The binder covered a surface of the antitoxin HicB from Microbacteriaceae where strands run alongside a helix. The middle of this site was largely nonpolar, while its rim carried arginines at one end and acidic residues along and beyond the helix.

Target sequence: MAGMTSSNSNSNSKPKRRFEATARREGRWWIVTVDELQAVTQARSVREIDDMATGLVSALLDLEPDDIEVHVEVQLPSEVAEAWREAGRLREQADEASRQAAELSRRAVRSLVSEQRVTQVDAAALLGISQQRVHQLAH

Starting minibinder, 72 residues: MSKKEIAEKMYKEFIEFAKDRADESPDYKYAYKQLKEGKYDKVIEKYADKFKENEIFRELFLLLLYKKLKKQ

In silico complex, binder last:
């Protein structure tokens, strides 16, 4: 083992050999596959996947772990992945819609109060919101 | 981790993996039986000359690496 391992060594030395791996859940194990080497190993937990992938490549090619970089794609079952992505997409849409609604609300209140010269009391009545809310949106 | 530490961890976890698959696979059942008694050479001997005919072909390297490092 070389003495090149440190928390800051990732930017200072020679390029590492790179490999791609996937990890897929099977039963209570993560199955780690490096297709280009036609090799597989297993990990108990997500936290162990990087170590096991590095160990697999190190063992097969007789390389030091410090000379290897393995990029692991951790795969969820397709149904889970699809649901999670769709939930994320919907959350992003809701956030965007909320921002747009807030902007349009400010514009509407400012138009009533500043341009149309409607009192804040009357603007609140017209829009069905509190006078406090009209004040917040006008300023 | 060093190569030795990685190999020891992979060996230990392979034993548990083989245990979990023993009911589904005669090869893993045999491997588990031998490995829990430390008889990794028996597993290597049984499978090393029959490439592509056994389920543990891709894991044989773990045992070979472990054997190499045990002799150090």

The binder engaged the site mainly through its first and fourth helices. All structures and binding changes described here were computed, not measured.

## Design 1: K3F/D20Q

The binder was changed by K3F/D20Q, at opposite ends of helix 1. K3 had formed salt bridges with target D62 and E64, while D20 had paired with target R28 and hydrogen-bonded to W29. The predicted consequence was impaired binding. The variant could not be placed reliably, but losing charge pairs plausibly contributed. The starting design remained the current lead.

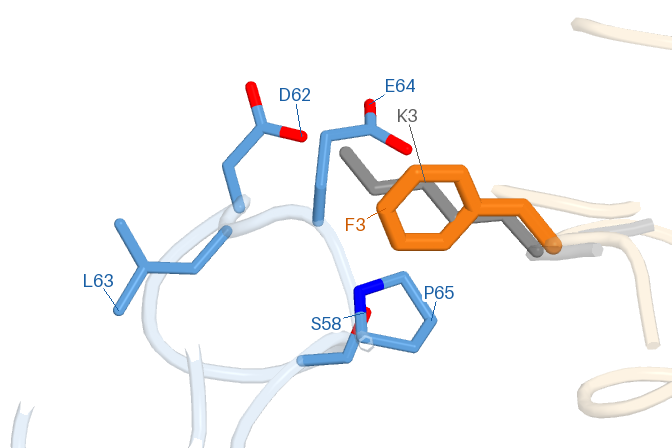
K3F overlaid on the earlier pose near target D62, E64 and P65, with the old side chain gray, the new one orange and target residues blue. These views use one predicted model apiece and draw its polar contacts as dashes; the discussion ignores those that don't recur across predictions.

## Design 2: I6L/E55K

In helix 1, I6 had touched target G55 and P65; E55, in helix 4, had no lasting partner. The complex bearing I6L/E55K was predicted to be tighter than with the current lead. L6 additionally reached target D51, whereas K55 stayed unengaged. Better leucine fit or reduced negative charge near an acidic surface may have helped. Both mutations were kept.

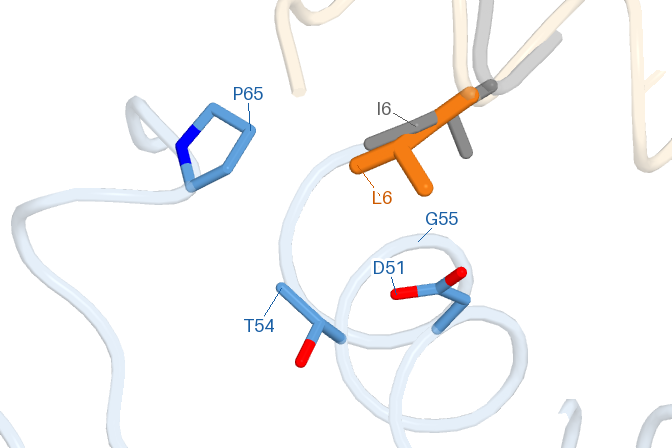
I6L beside target D51, T54, G55 and P65.

## Design 3: K3I/F17T

K3I/F17T replaced the lysine paired with target D62 and E64 and the helix 1 ring resting on target W29, I31 and Q42. The computed verdict on binding was strongly unfavorable. No dependable pose emerged, although threonine seemed too small to replace that ring.

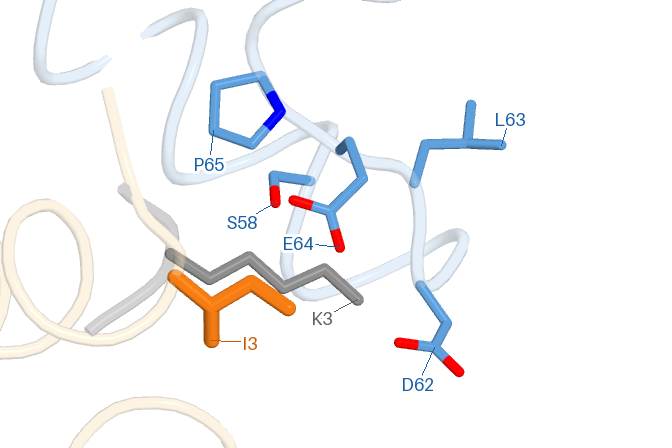
K3I overlaid on the earlier pose near target D62, E64 and P65.

## Design 4: M10F/F17Y

M10, midway along helix 1, had contacted target M52, G55 and L56, and F17 the patch around target W29. In the M10F/F17Y variant, modelled binding was weaker than in the current lead. F10 reached only target M52, Y17 preserved the ring contacts, and binder R21 lost its salt bridge to target E26. Either mutation could have been responsible.

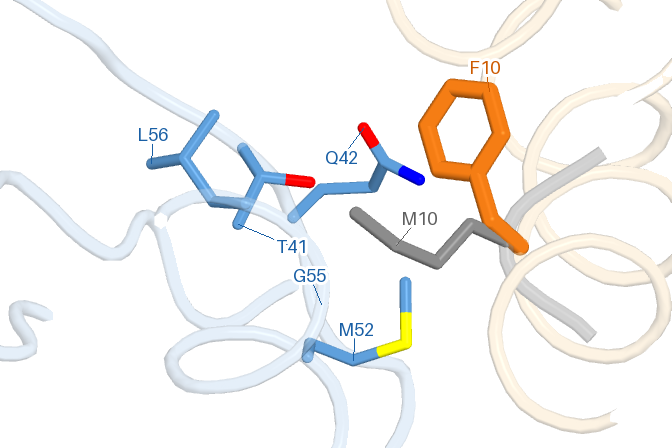
M10F with target T41, Q42, M52, G55 and L56.

## Design 5: E13N/E59Q

E13 in helix 1 had touched target W29, M52 and the R44 backbone, but lay near the like-charged E48. E59 in helix 4 had only grazed target V40 to Q42. Following E13N/E59Q, the complex was predicted to be far more stable. N13 hydrogen-bonded to target R44, E48 and the Q42 backbone, and Q59 to target T41. The amides probably relieved repulsion and supplied hydrogen-bond donors that carboxylates lack. This design became the current lead.

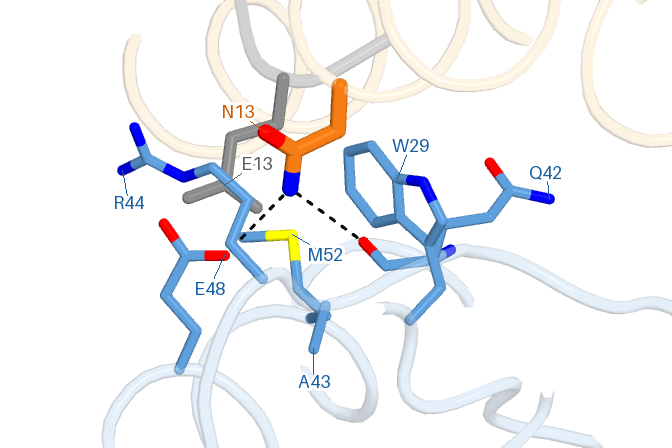
E13N among target W29, Q42, R44 and E48.

## Design 6: K9R/M10Y

The binder was altered by K9R/M10Y in helix 1, where K9 had touched target M52, and M10 target T41, M52, G55 and L56. Its predicted grip was greatly loosened. R9 gained a salt bridge to target D51, but Y10 retained only M52, suggesting that tyrosine suited this mostly nonpolar spot poorly.

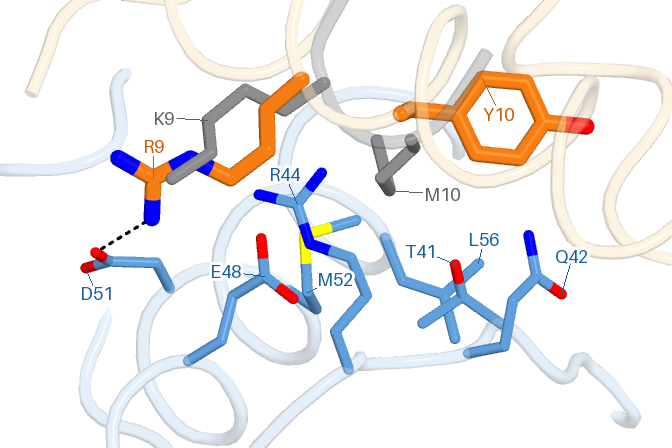
K9R/M10Y near target E48, D51, M52 and L56.

## Design 7: K9V/M10Y

K9V/M10Y changed the same two neighbors of target M52. A large impairment of predicted binding followed. V9 still touched M52, and Y10 hydrogen-bonded to the target backbone at M52 and L56, but binder N13 lost its bond to target Q42. Tyrosine, shared with the previous design, was the likelier cause, though it was not tested alone.

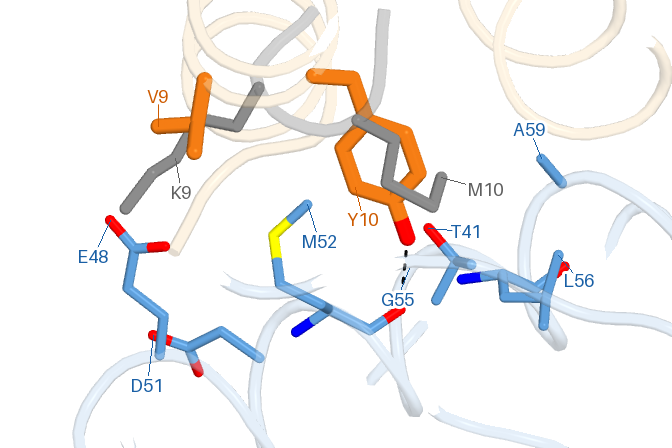
K9V/M10Y near target M52, G55 and L56.

## Design 8: K3I/F17Y

K3 had lain along the target loop from D62 to P65, and F17 against target W29, I31 and Q42. The complex bearing K3I/F17Y was expected to be about as tight as with the current lead. I3 exchanged salt bridges for contact with target S58 and P65, and Y17 kept the ring's partners. A new hydrogen bond from binder Q59 to target Q42 may have offset the losses. Neither mutation was adopted.

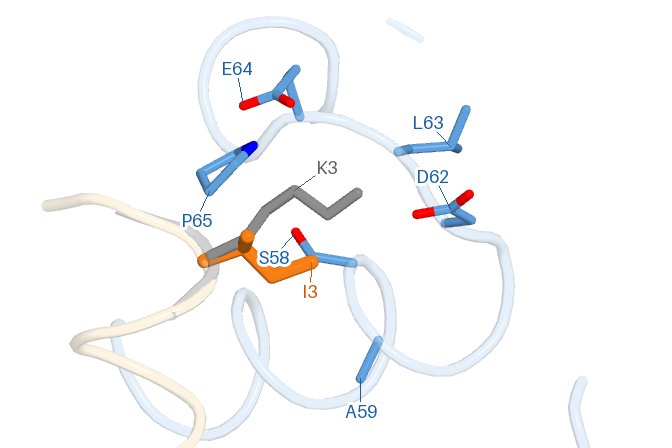
K3I beside target S58, D62, E64 and P65.

## Design 9: M10F/L62F

M10 had spanned target T41, M52, G55 and L56, while L62 in helix 4 had touched only target L60. M10F/L62F was evaluated for binding, and the prediction was favorable. F10 again met only target M52, but F62 covered target M52, G55, L56 and A59. F62 apparently took over surface vacated by methionine, which could explain the contrast with design 4. Both mutations were carried forward.

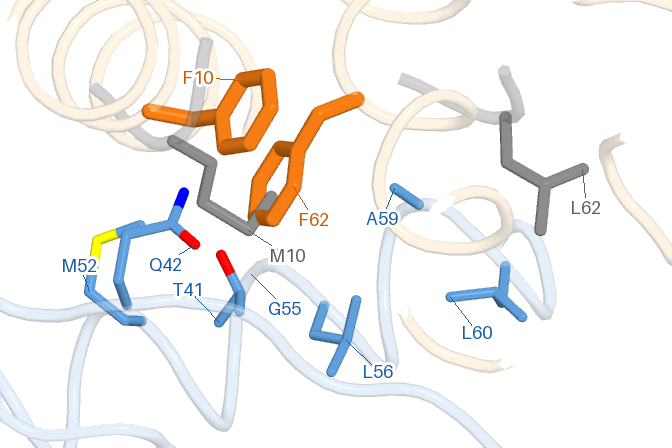
M10F/L62F against target M52, G55, L56, A59 and L60.

## Design 10: E16D/D20I

Late in helix 1, E16 and D20 had each paired with target R28 and contacted W29. In the E16D/D20I variant, computed binding was far weaker than in the current lead. Its placement was uncertain, but shortening one acid and removing the other probably left R28 poorly matched.

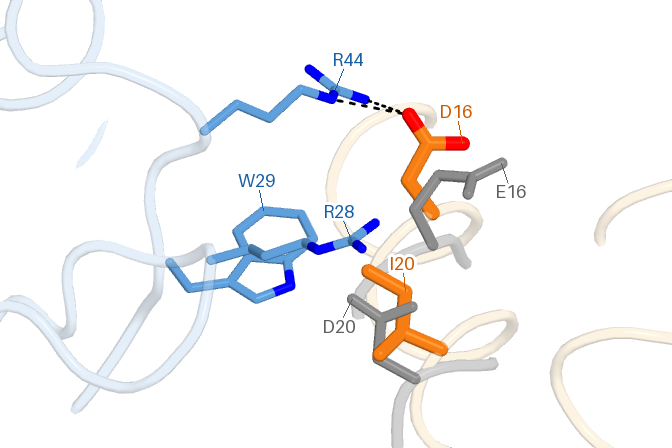
E16D/D20I with target R28, W29 and R44.

## Design 11: F10G/L65F

F10 had rested on target M52, and L65 in helix 4 on target A59. Following F10G/L65F, the modelled complex was less stable. G10 scarcely reached M52, F65 found no additional partner, and binder K55 lost a salt bridge it had by now formed with target D35. Glycine may have left a gap and destabilized helix 1.

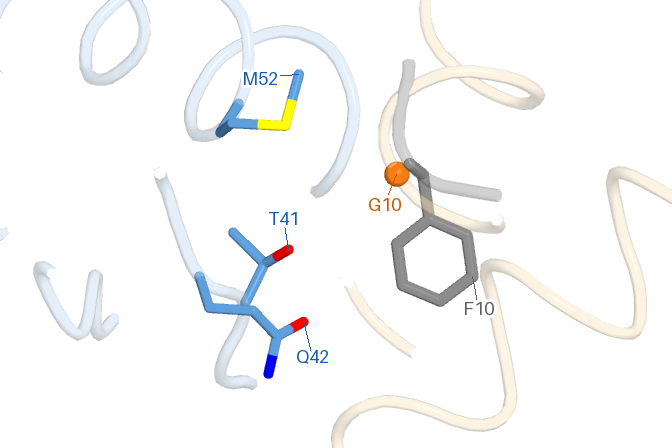
F10G near target T41, Q42 and M52.

## Design 12: F17V/F61L

The binder was altered by F17V/F61L, removing one ring from target W29, I31 and Q42 and another, in helix 4, from target A59 and L60. Its grip was predicted to loosen sharply. No trustworthy pose was obtained; the smaller side chains presumably buried less nonpolar surface.

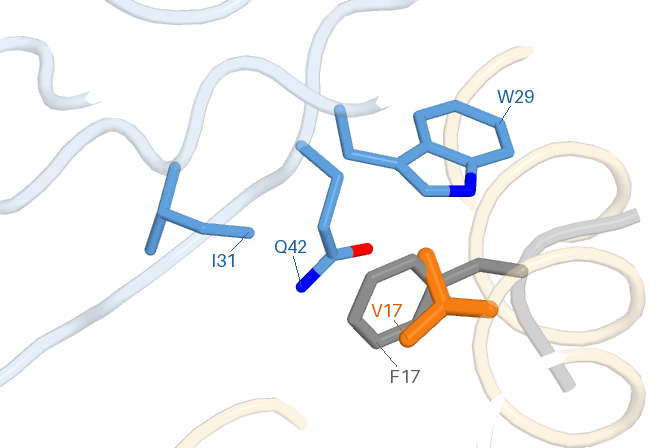
F17V with target W29, I31 and Q42.

## Design 13: K55D/F61Y

K55D/F61Y changed helix 4, where K55 had paired with target D35 and run along Q38 to V40, and F61 had touched target A59 and L60. The predicted result was severely impaired binding. D55 hardly reached the target, Y61 shifted to target L56 and the V40 backbone, and binder R58 and Q59 lost strand contacts. Charge reversal near D35, the added hydroxyl or both may have unseated this helix.

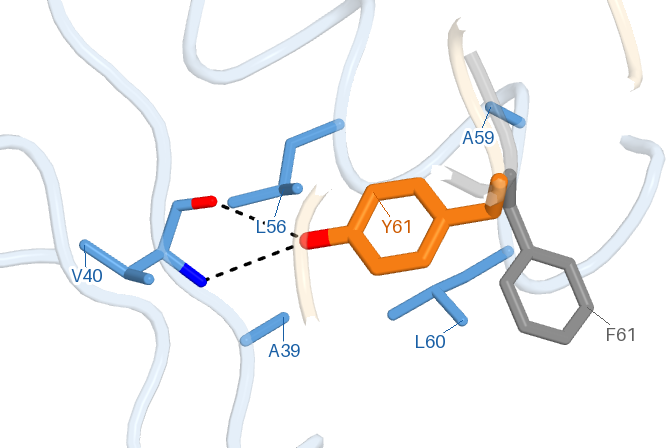
F61Y among target V40, L56, A59 and L60.

## Design 14: F10V/F14I

F10 had contacted target M52, while F14, one turn along, had only brushed target Q42. The complex bearing F10V/F14I was predicted to be much looser than with the current lead. V10 touched target M52 and G55, and I14 remained marginal, so local contacts did not explain the drop. The rings may have supported the binder's own packing, as the distant K55 lost its pairing with target D35.

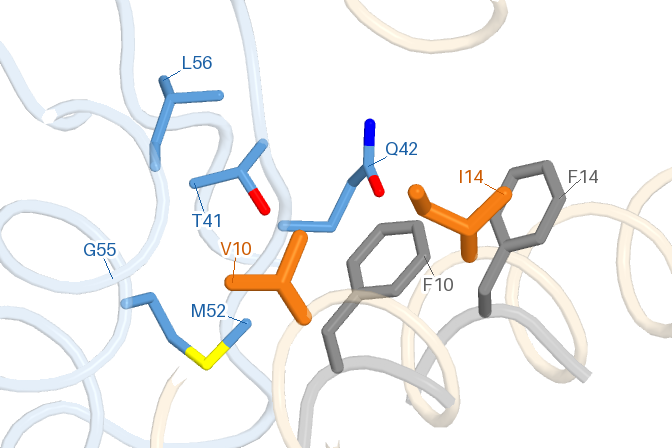
F10V/F14I near target Q42, M52 and G55.

## Design 15: K3I/F17Y

K3I/F17Y was evaluated again, now alongside F10 and F62. K3 had still paired with target D62 and E64, and F17 had still covered the patch around target W29. The prediction for binding was strongly unfavorable. I3 touched only target S58, Y17 kept its contacts, and binder K55 lost target D35, Q38 and A39. The contrast with design 8 suggested that tolerance depended on the surrounding sequence.

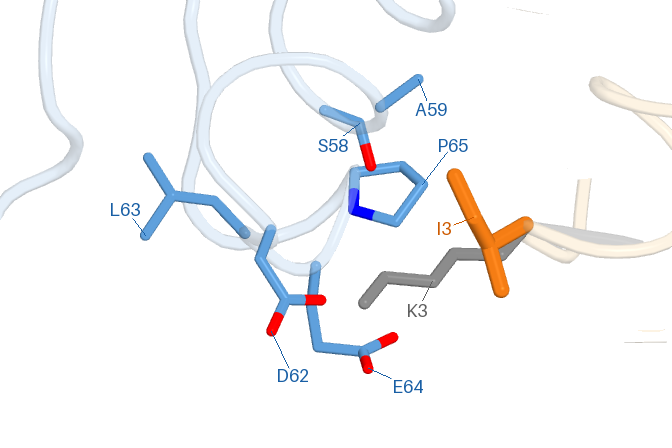
K3I near target S58, D62, E64 and P65.

## Design 16: E16Y/K55V

E16 had formed a salt bridge with target R28, and K55 another with target D35, plus a backbone hydrogen bond to V40. In the E16Y/K55V variant, predicted binding was far weaker than in the current lead. Y16 merely leaned on target W29 and V55 on target V40, so the lost polar interactions were the likely cause.

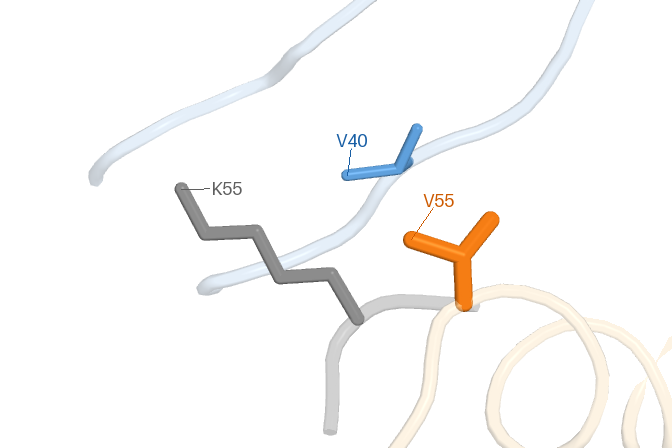
K55V beside target V40, with the old binder overlaid on the new pose.

## Overall best design and target preferences

Design 9 ranked highest. It carried I6L/M10F/E13N/E55K/E59Q/L62F and was predicted to bind far better than the start, with a confidently modelled interface.

Final sequence: MSKKELAEKFYKNFIEFAKDRADESPDYKYAYKQLKEGKYDKVIEKYADKFKENKIFRQLFFLLLYKKLKKQ

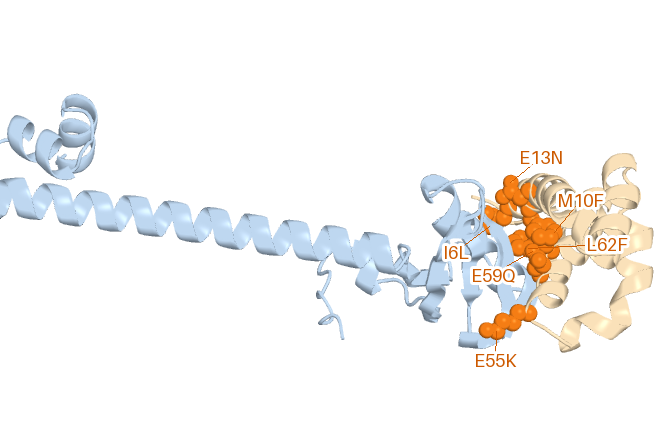
The final complex, with the target pale blue, the binder pale orange and side chains differing from the start as orange spheres.

Because mutations came in pairs, preferences at single positions remained inferences. Against the target helix, the predictions favored nonpolar binder residues: L6, F61, L65, and F10 accompanied by F62. They also favored phenylalanine at binder position 17, over target W29 and I31, and neutral amides at 13 and 59, facing target E48 and T41. At the rim they favored complementary charges: binder K3 toward target D62 and E64, binder E16 and D20 toward target R28, and binder K55 toward target D35.

The predictions argued against tyrosine at binder position 10, shrinking the rings at 10, 14, 17 and 61 to small or branched side chains, placing acids at 13, 55 or 59, and giving up the rim salt bridges.